# Design review: a nanobody against a bacterial SCP2 domain-containing protein

The surface this binder covers is largely greasy. On the target, Phe91, Leu92, Val103 and Leu106 sit on helices and offer nonpolar side chains. Beside them, His94 lies in a loop, and Arg97 and Val98 lie in a strand, adding a positive charge and some exposed backbone. The target is an SCP2 domain-containing protein from Bacteria, and the sequence may be one domain of a longer protein.

Target sequence: MRFLTAEWVDALDAALDAAHDVAEATRGIELVVQQEIHFAPEGDSAFHMSFQRGRVSARHGRHAEPDICFSQDYDTAVAIATGRLSAQTAFLQHRLRVQGDVVRLLEYQGALARVADVFAQLRENTEY

The binder is a nanobody of 112 residues, numbered here sequentially along the chain rather than by an antibody scheme.

Starting binder sequence: EVQLVESGGGLVQAGGSLRLSCVASGITRPSSLMAWYRQPPGNERDWVATILLDKLMYADSVKGRFTVSRDNAKNTLYLQMNSLEPEDTATYYCWDNYYDIWGQGTLVTVSS

Structure prediction before any mutation:
Amino acid sequence: MRFLTAEWVDALDAALDAAHDVAEATRGIELVVQQEIHFAPEGDSAFHMSFQRGRVSARHGRHAEPDICFSQDYDTAVAIATGRLSAQTAFLQHRLRVQGDVVRLLEYQGALARVADVFAQLRENTEY
Amino acid sequence: EVQLVESGGGLVQAGGSLRLSCVASGITRPSSLMAWYRQPPGNERDWVATILLDKLMYADSVKGRFTVSRDNAKNTLYLQMNSLEPEDTATYYCWDNYYDIWGQGTLVTVSS
């Protein structure tokens, strides 16, 4: 399945739903995170993740009222997803734009690491 | 109209100190996240230091020598630079995450 397609986002959603450690780590979190990716092979792509006190879902497209929005080009998104670049380094290099409630990102960083494990789980079946 | 204006750059001998200021004008609220970057002559712009609320982060090359701080009452971000080295020679830029804007920069030249 190709990275950032609707099919890929559906696979991400199913993997998030099945991850017990994600559910435990995100029990105290209520947050909507929007992802905007530019210059993907099929054009601009967007998806969002909703954290609802231990339930985490992913949906293709744009949420009406995200708490946080990440913006990046496709090459940066691939570098992060494949482990070649950390999200922190991408932000410091100004390759990743972060808008919204950045203070809550800092507060939740430990729990969000469990979500990154799910992204790693998908790599083997993902075409970049 | 939001603008960032850096000042305090100049010529200093190695081992010296400078304090840079970045004054924000036209803002309606202080930003939680601001940073300093630098561009050495003929090179890419490099990250120097970030302030997010009270959390301070520094590039390894400046850790222990530079201190970022701010005064929200004056809408001013500071960079205190101590033990300056010739490798610190660069144009220093202030950046504000909320407005996604840069200043025009202030030149720091460190002579040996």
């Amino acid at each position: 399945m190709r990275f950032l397609t609707a099919e890929w986002v559906d696979a991400l959603d199913a993997a998030l739903d099945a991850a017990h450690d994600v559910a435990e780590a995100t029990r105290g979190i209520e947050l909507v995170v929007q992802q905007e990716i530019h210059f993907a092979p099929e054009g601009d792509s967007a998806f969002h993740m909703s954290f609802q006190r231990g339930r985490v879902s992913a949906r293709h497209g744009r949420h009406a009222e995200p708490d946080i929005c990440f913006s990046q080009d496709y090459d940066t998104a691939v570098a992060i997803a494949t482990g070649r670049l950390s999200a922190q380094t991408a932000f410091l290099q100004h390759r990743l734009r972060v808008q919204g409630d950045v203070v809550r990102l800092l507060e939740y960083q430990g729990a969000l690491a469990r979500v990154a494990d799910v992204f790693a789980q998908l790599r083997e079946n993902t075409e970049y | 109209e939001v603008q960032l204006v850096e000042s305090g750059g100049g010529l200093v001998q190695a081992g010296g100190s400078l304090r840079l200021s970045c004054v924000a004008s036209g803002i309606t609220r202080p930003s939680s996240l601001m940073a300093w970057y630098r561009q050495p002559p003929g090179n890419e712009r490099d990250w120097v230091a970030t302030i997010l609320l009270d959390k301070l982060m520094y590039a390894d090359s400046v850790k222990g020598r530079f201190t970022v701080s701010r005064d929200n009452a004056k809408n001013t971000l500071y960079l205190q630079m101590n033990s300056l080295e010739p490798e610190d020679t660069a144009t220093y830029y202030c950046w504000d995450n909320y407005y996604d804007i840069w200043g025009q920069g202030t030149l720091v030249t460190v002579s040996s």

In the starting design, CDR1 places Leu33 against Phe91. From CDR2, Leu52 and Lys55 pack on Leu106, and Leu53 packs on Val103. In CDR3, Trp95 covers Phe91 and His94, the Asn97 side chain hydrogen-bonds to the backbone of Val98, and Asp100 forms a salt bridge with Arg97. The framework helps too: Tyr37 hydrogen-bonds to the backbone of Leu92, Trp47 packs on Leu92, and Trp102 packs on His94.

Every structure and every effect described below is computed; no laboratory binding measurement enters into it. Each variant is compared with the running best, which at the outset is the starting design.

## 1. p.Leu33Ala

The p.Leu33Ala variant of the binder is predicted to engage the target far less strongly than the running best does. Leu33, in CDR1, packs on the target's Phe91. With alanine there, the model does not settle on a trustworthy placement, so no new contacts can be read. The likely reason is size: alanine's single methyl group offers little to set against a large aromatic ring. The starting design remains the running best.

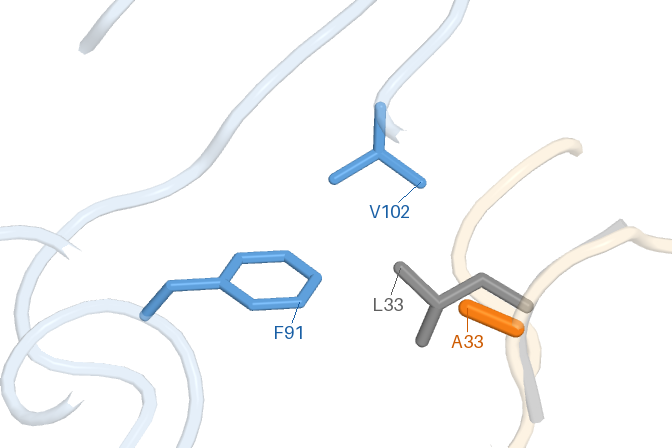
p.Leu33Ala beside target residues Phe91 and Val102, with the old side chain in gray, the new one in orange and the target's residues in blue. In every panel, a dashed line is a polar contact in that particular model; a bond that most other predictions lack is treated as absent in the text.

## 2. p.Ser32His

Per the model, binding after p.Ser32His, relative to the running best, moves neither up nor down to any real extent. Ser32 is the CDR1 neighbor of Leu33 and makes only glancing contact with the target's Val103. His32 is larger and does pack on Val103. A plausible reading is that a partly polar ring gains little from a small nonpolar side chain, so the extra contact is worth little by itself. The substitution is not carried forward.

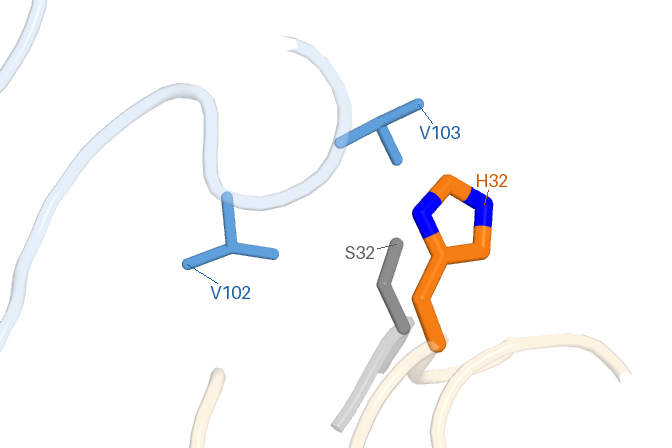
p.Ser32His beside target residues Val102 and Val103.

## 3. p.Ser32Asp with p.Asn97His

Flag on p.Ser32Asp with p.Asn97His: possible no-op for predicted affinity. In CDR1, Asp32 packs on the target's Val103, which Ser32 scarcely reaches. In CDR3, the Asn97 side chain gives up its hydrogen bond to the backbone of Val98; His97 instead packs on Phe91, Val98 and Val102 and hydrogen-bonds to the backbone of Gly100. Elsewhere in the binder, Thr50 and Met57 now pack on Leu92, while Asp100 no longer packs on Arg97. These gains and losses may roughly cancel, though the pair cannot show what either substitution does alone. The starting design stays the running best.

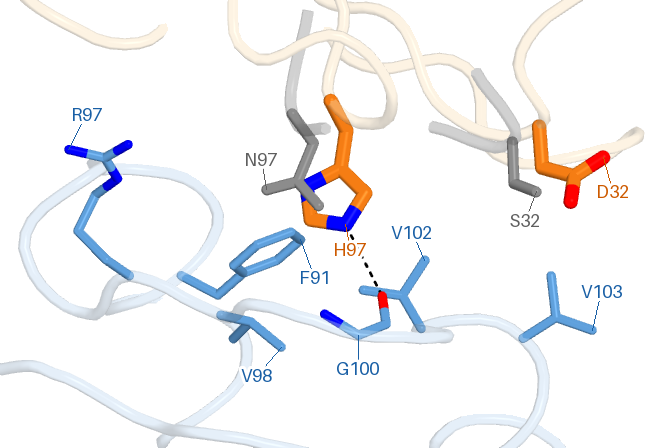
p.Ser32Asp and p.Asn97His beside target residues Phe91, Arg97, Val98, Gly100, Val102 and Val103.

## 4. p.Lys55Arg with p.Trp95Met

The variant carrying p.Lys55Arg and p.Trp95Met is predicted to engage the target far less strongly than the running best does. Lys55, in CDR2, packs on the target's Leu106; Trp95, in CDR3, packs on Phe91 and His94. The model offers no dependable pose for the double variant, so the new contacts are unknown. Arginine keeps lysine's positive charge, whereas methionine loses tryptophan's broad aromatic face, which makes position 95 the likelier source of trouble. That is only an inference, because the two changes are never separated. Neither is kept.

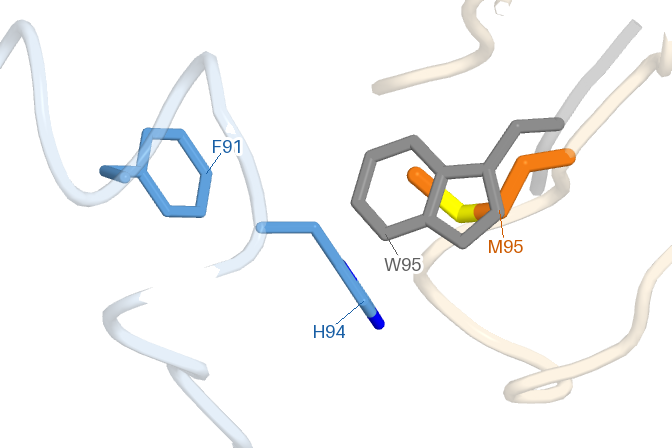
p.Trp95Met, from the variant that also carries p.Lys55Arg, beside target residues Phe91 and His94.

## 5. p.Leu33Met

Per the model, binding after p.Leu33Met, relative to the running best, moves plainly downward. The position is again the CDR1 residue that packs on the target's Phe91. Methionine is nonpolar and no smaller than leucine, yet the predicted pose is too uncertain to interpret. Lost bulk, a fair explanation for alanine, therefore cannot explain this result, and the contacts supply no other reason. Leu33 stays.

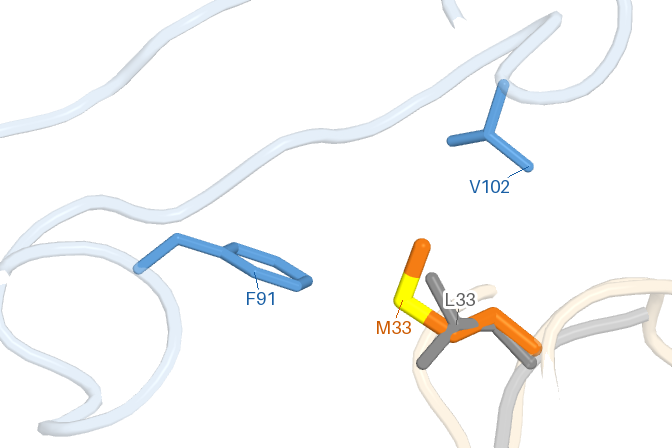
p.Leu33Met beside target residues Phe91 and Val102.

## 6. p.Asn97Asp

Flag on p.Asn97Asp: possible affinity loss, predicted to be large. The Asn97 side chain, in CDR3, hydrogen-bonds to the backbone of the target's Val98. Aspartate is nearly the same size but carries a negative charge where asparagine is neutral, and the model finds no pose it can stand behind. The inference is that this spot calls for a neutral polar group, since size barely changes. The starting design remains the running best.

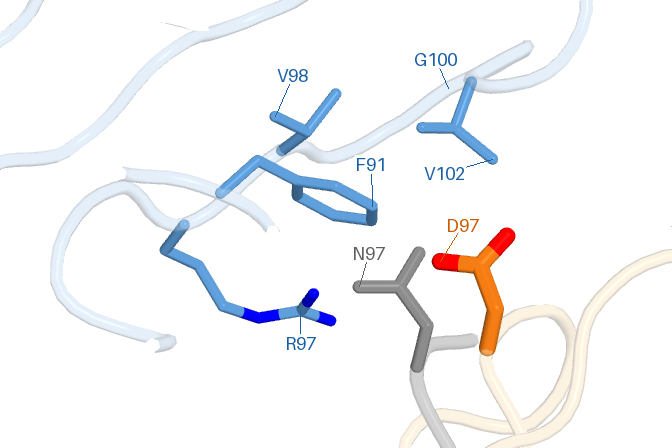
p.Asn97Asp beside target residues Phe91, Arg97, Val98, Gly100 and Val102.

## 7. p.Leu33Gly

The p.Leu33Gly variant of the binder is predicted to engage the target far less strongly than the running best does. Glycine removes the CDR1 side chain that packs on the target's Phe91, and the modelled placement is not reliable enough to show what takes over. With no side chain at all, nothing at this position can cover the aromatic ring, which probably accounts for the loss. Leu33 is retained.

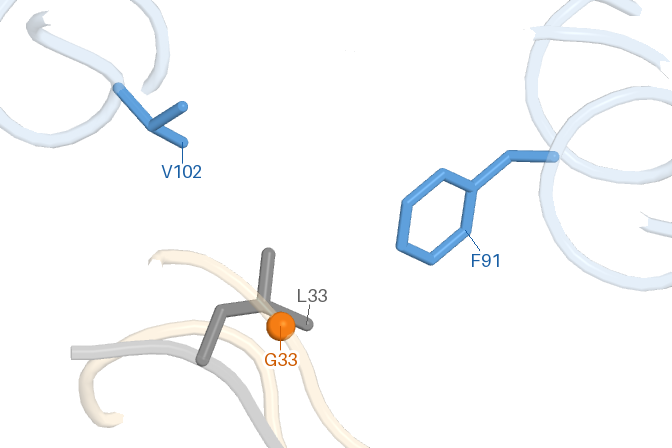
p.Leu33Gly beside target residues Phe91 and Val102.

## 8. p.Asn97Ile

Per the model, binding after p.Asn97Ile, relative to the running best, moves sharply downward. Isoleucine replaces the CDR3 side chain that hydrogen-bonds to the backbone of the target's Val98, and no believable pose emerges. An all-hydrocarbon side chain cannot make a hydrogen bond, so the greasy surroundings apparently do not make up for the missing polar group. Asn97 stays, and so does the starting design as running best.

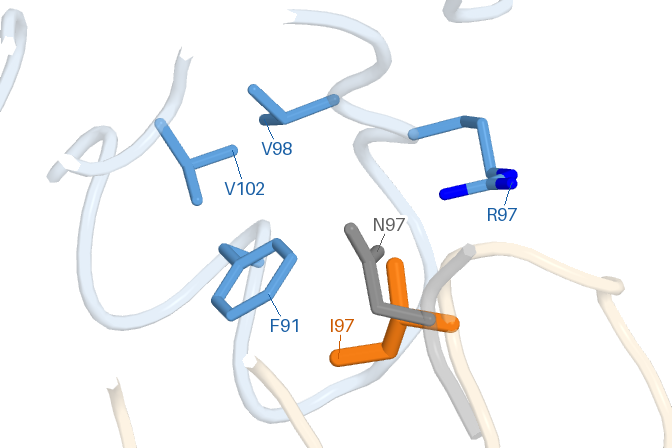
p.Asn97Ile, laid onto the earlier design's pose, beside target residues Phe91, Arg97, Val98 and Val102.

## 9. p.Leu52Trp

Flag on p.Leu52Trp: possible affinity gain, predicted to be large. Leu52, in CDR2, packs on the target's Leu106 alone. Trp52 packs on Val102, Leu105, Leu106 and Gln109, and its side chain hydrogen-bonds to the backbone of Val102. Its neighbor Leu53 also picks up contact with Leu106. The likely reason is that a large aromatic side chain covers more of this nonpolar helical surface than leucine can, while its one polar group also finds a partner. The variant becomes the running best, and Trp52 is carried forward.

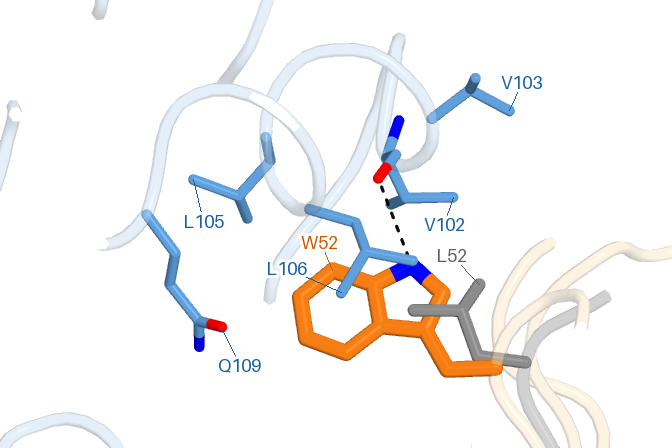
p.Leu52Trp beside target residues Val102, Val103, Leu105, Leu106 and Gln109.

## 10. p.Asn97Asp

The p.Asn97Asp variant, now built on the Trp52 design, is predicted to engage the target far less strongly than the running best does. In this background Asn97 does more than before: its side chain hydrogen-bonds to the target's Arg97 and to the backbone of Val98, and its own backbone also hydrogen-bonds to Arg97. Once aspartate is in place, the model commits to no clear arrangement. A negative charge might be expected to suit Arg97, but that attraction evidently does not rescue the prediction; a neutral amide again looks preferable. The Trp52 design remains the running best.

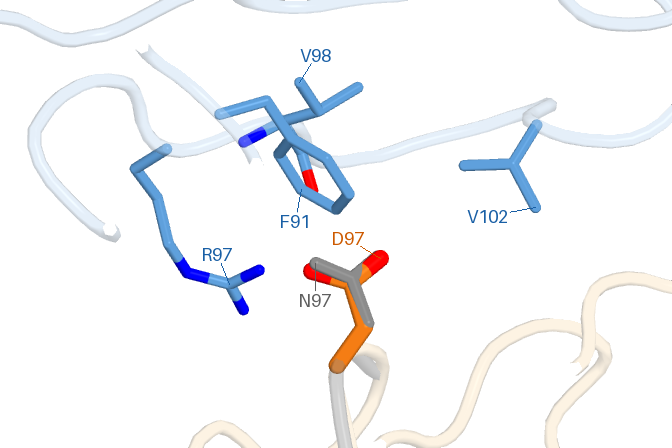
p.Asn97Asp, laid onto the earlier design's pose, beside target residues Phe91, Arg97, Val98 and Val102.

## 11. p.Leu53Ile with p.Asn97Ile

Per the model, binding after p.Leu53Ile with p.Asn97Ile, relative to the running best, moves sharply downward. Leu53, in CDR2, packs on the target's Val103 and Leu106, while Asn97 holds its hydrogen bonds to Arg97 and to the backbone of Val98. The double variant has no pose firm enough to compare. Ile97 is the likelier culprit, since it cannot replace the side-chain hydrogen bonds and does badly alone in the starting design, but this pair does not isolate it. Neither substitution is kept.

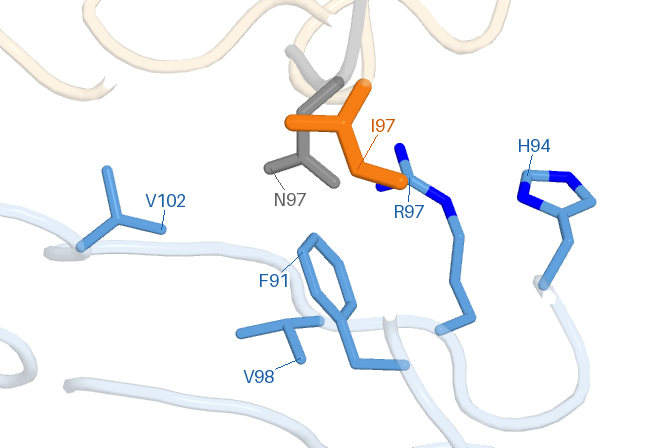
p.Asn97Ile, from the variant that also carries p.Leu53Ile, laid onto the earlier design's pose beside target residues Phe91, His94, Arg97, Val98 and Val102.

## 12. p.Ser32His with p.Asp100Asn

Flag on p.Ser32His with p.Asp100Asn: possible affinity gain, plain in the prediction. His32, in CDR1, packs on the target's Val103, where Ser32 only brushes Val102 and Val103. In CDR3, Asn100 still packs on Arg97 but gives up the salt bridge that Asp100 makes. Losing a charge pair would not normally suggest improvement, and the contacts do not explain it. His32 alone is close to neutral in the starting design, but neither change is tested singly beside Trp52, so the credit stays shared. Both are carried forward in the new running best.

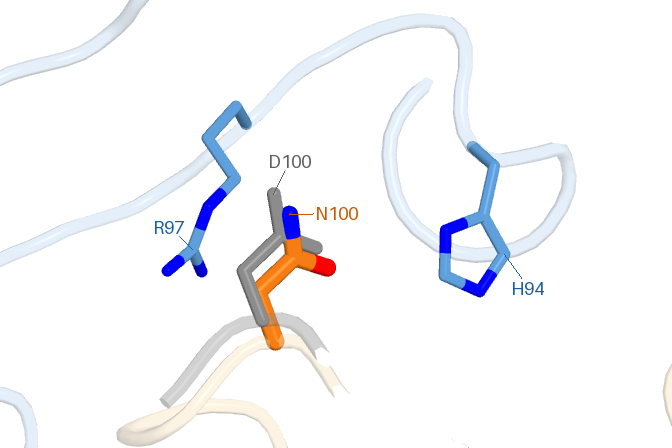
p.Asp100Asn, from the variant that also carries p.Ser32His, beside target residues His94 and Arg97.

## 13. p.Trp52Met with p.Asn100Trp

The variant carrying p.Trp52Met and p.Asn100Trp is predicted to engage the target far less strongly than the running best does. Trp52 is the CDR2 residue that spans the target's Val102, Leu105, Leu106 and Gln109; Asn100, in CDR3, packs on Arg97. The model cannot place the double variant with any assurance. Methionine gives up the broad aromatic surface at 52, and tryptophan puts much more bulk at 100. Either could do the damage, and this variant cannot say which. The running best is unchanged.

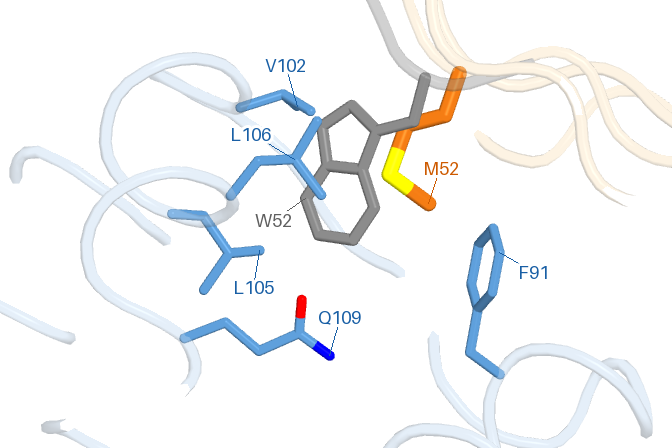
p.Trp52Met, from the variant that also carries p.Asn100Trp, beside target residues Phe91, Val102, Leu105, Leu106 and Gln109.

## 14. p.Thr50Leu

Per the model, binding after p.Thr50Leu, relative to the running best, moves plainly upward. Thr50, in CDR2, only grazes the target's Leu92. Leu50 also touches lightly, though it now reaches Phe91 as well. The clearer changes are in its neighbors: Tyr37 now packs on Leu92, and Asn97 packs on Phe91. A larger, fully nonpolar side chain probably suits this greasy area better than threonine, partly by supporting the residues around it. Leu50 joins the running best.

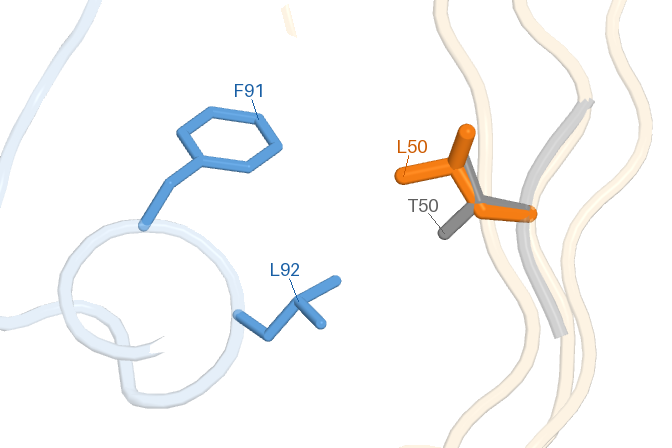
p.Thr50Leu beside target residues Phe91 and Leu92.

## 15. p.Leu50Gly

Flag on p.Leu50Gly: possible affinity loss, predicted to be large. Leu50 has only light contact with the target's Phe91 and Leu92, yet removing its side chain leaves the model without a convincing pose. Glycine provides no nonpolar bulk and makes the chain more flexible, and either may contribute. The size of the effect is more than those light contacts alone would suggest. Leu50 is retained.

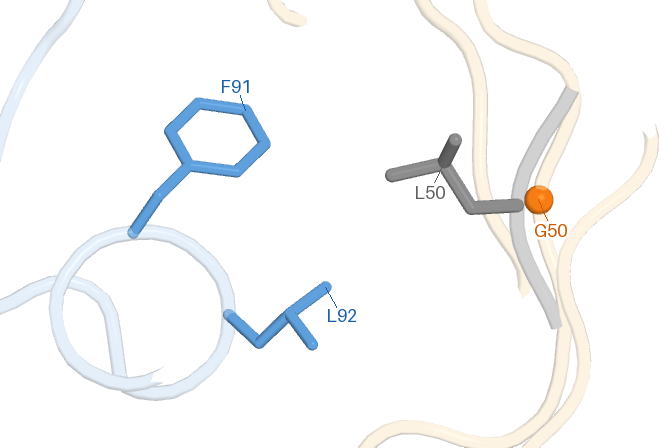
p.Leu50Gly, laid onto the earlier design's pose, beside target residues Phe91 and Leu92.

## 16. p.Trp52Leu with p.Tyr98Asp

The variant carrying p.Trp52Leu and p.Tyr98Asp is predicted to engage the target far less strongly than the running best does. Here the new contacts can be read. In CDR2, Leu52 packs only on the target's Leu106, without Trp52's hydrogen bond to the backbone of Val102 or its packing on Val102, Leu105 and Gln109. In CDR3, Tyr98 lightly touches Arg97, while Asp98 has no steady contact. Leu33 also loses Val102, Leu53 loses Leu106, and Met57 loses Gln88. The smaller side chain at 52 probably matters, in keeping with the gain from p.Leu52Trp, but the share due to Asp98 is unknown. The running best keeps Trp52 and Tyr98.

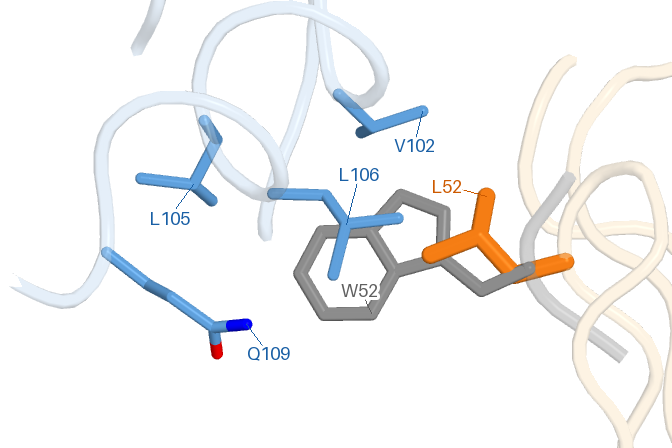
p.Trp52Leu, from the variant that also carries p.Tyr98Asp, beside target residues Val102, Leu105, Leu106 and Gln109.

## 17. p.Leu53Ile

Per the model, binding after p.Leu53Ile, relative to the running best, moves neither up nor down appreciably. Ile53, in CDR2, packs on the target's Val103 and Leu106 just as Leu53 does, although Leu33 loses its contact with Val102. Leucine and isoleucine are equally nonpolar and alike in size, which fits the near-neutral prediction. Leu53 stays in the running best.

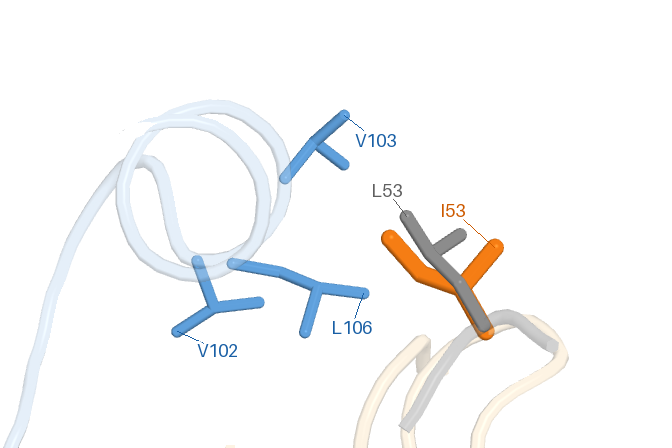
p.Leu53Ile beside target residues Val102, Val103 and Leu106.

## The best design and what this target wants

The overall best is the design reached with p.Thr50Leu. It differs from the starting binder by p.Ser32His, p.Thr50Leu, p.Leu52Trp and p.Asp100Asn, and it is predicted to bind far more strongly.

Final binder sequence: EVQLVESGGGLVQAGGSLRLSCVASGITRPSHLMAWYRQPPGNERDWVALIWLDKLMYADSVKGRFTVSRDNAKNTLYLQMNSLEPEDTATYYCWDNYYNIWGQGTLVTVSS

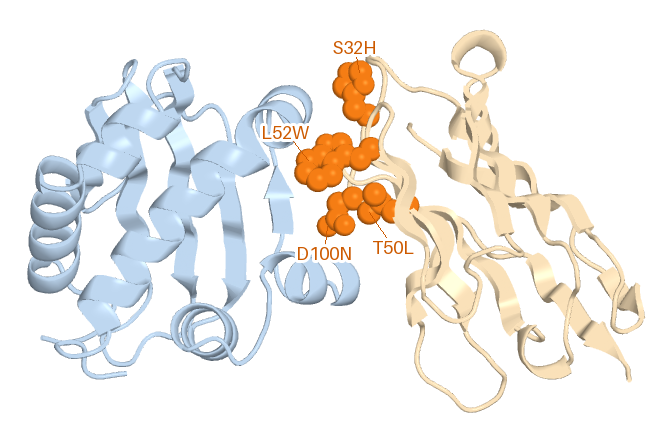
The whole final complex, with the target in pale blue, the binder in pale orange, and the side chains of His32, Leu50, Trp52 and Asn100 as orange spheres.

The predictions favor a binder that covers the target's nonpolar helices with well-sized greasy side chains and keeps a neutral polar group at the strand. Position 52 offers the clearest lesson: a large aromatic side chain there spans Val102, Leu105, Leu106 and Gln109, and both variants that replace it with something smaller fare far worse, though each carries a second change.

Position 33 favors leucine against Phe91. Alanine and glycine are probably too small, but methionine also loses, so bulk alone is not enough. Position 50 favors leucine over threonine, and glycine is best avoided. Position 53 accepts leucine or isoleucine against Val103 and Leu106.

Position 97 favors asparagine, which hydrogen-bonds to Arg97 and to the backbone of Val98. Aspartate and isoleucine are both worth avoiding; histidine is tolerated when paired with Asp32, and is untested alone. At position 100, asparagine serves well alongside His32, so a salt bridge to Arg97 does not appear essential, though the separate effects remain open.

Trp95 is best left in place over Phe91 and His94, with the caution that its only replacement comes together with a change at Lys55. Tyr37, Trp47, Met57 and Trp102 also contact the target in the final model, but none of them is varied here, so their importance is presumed rather than tested.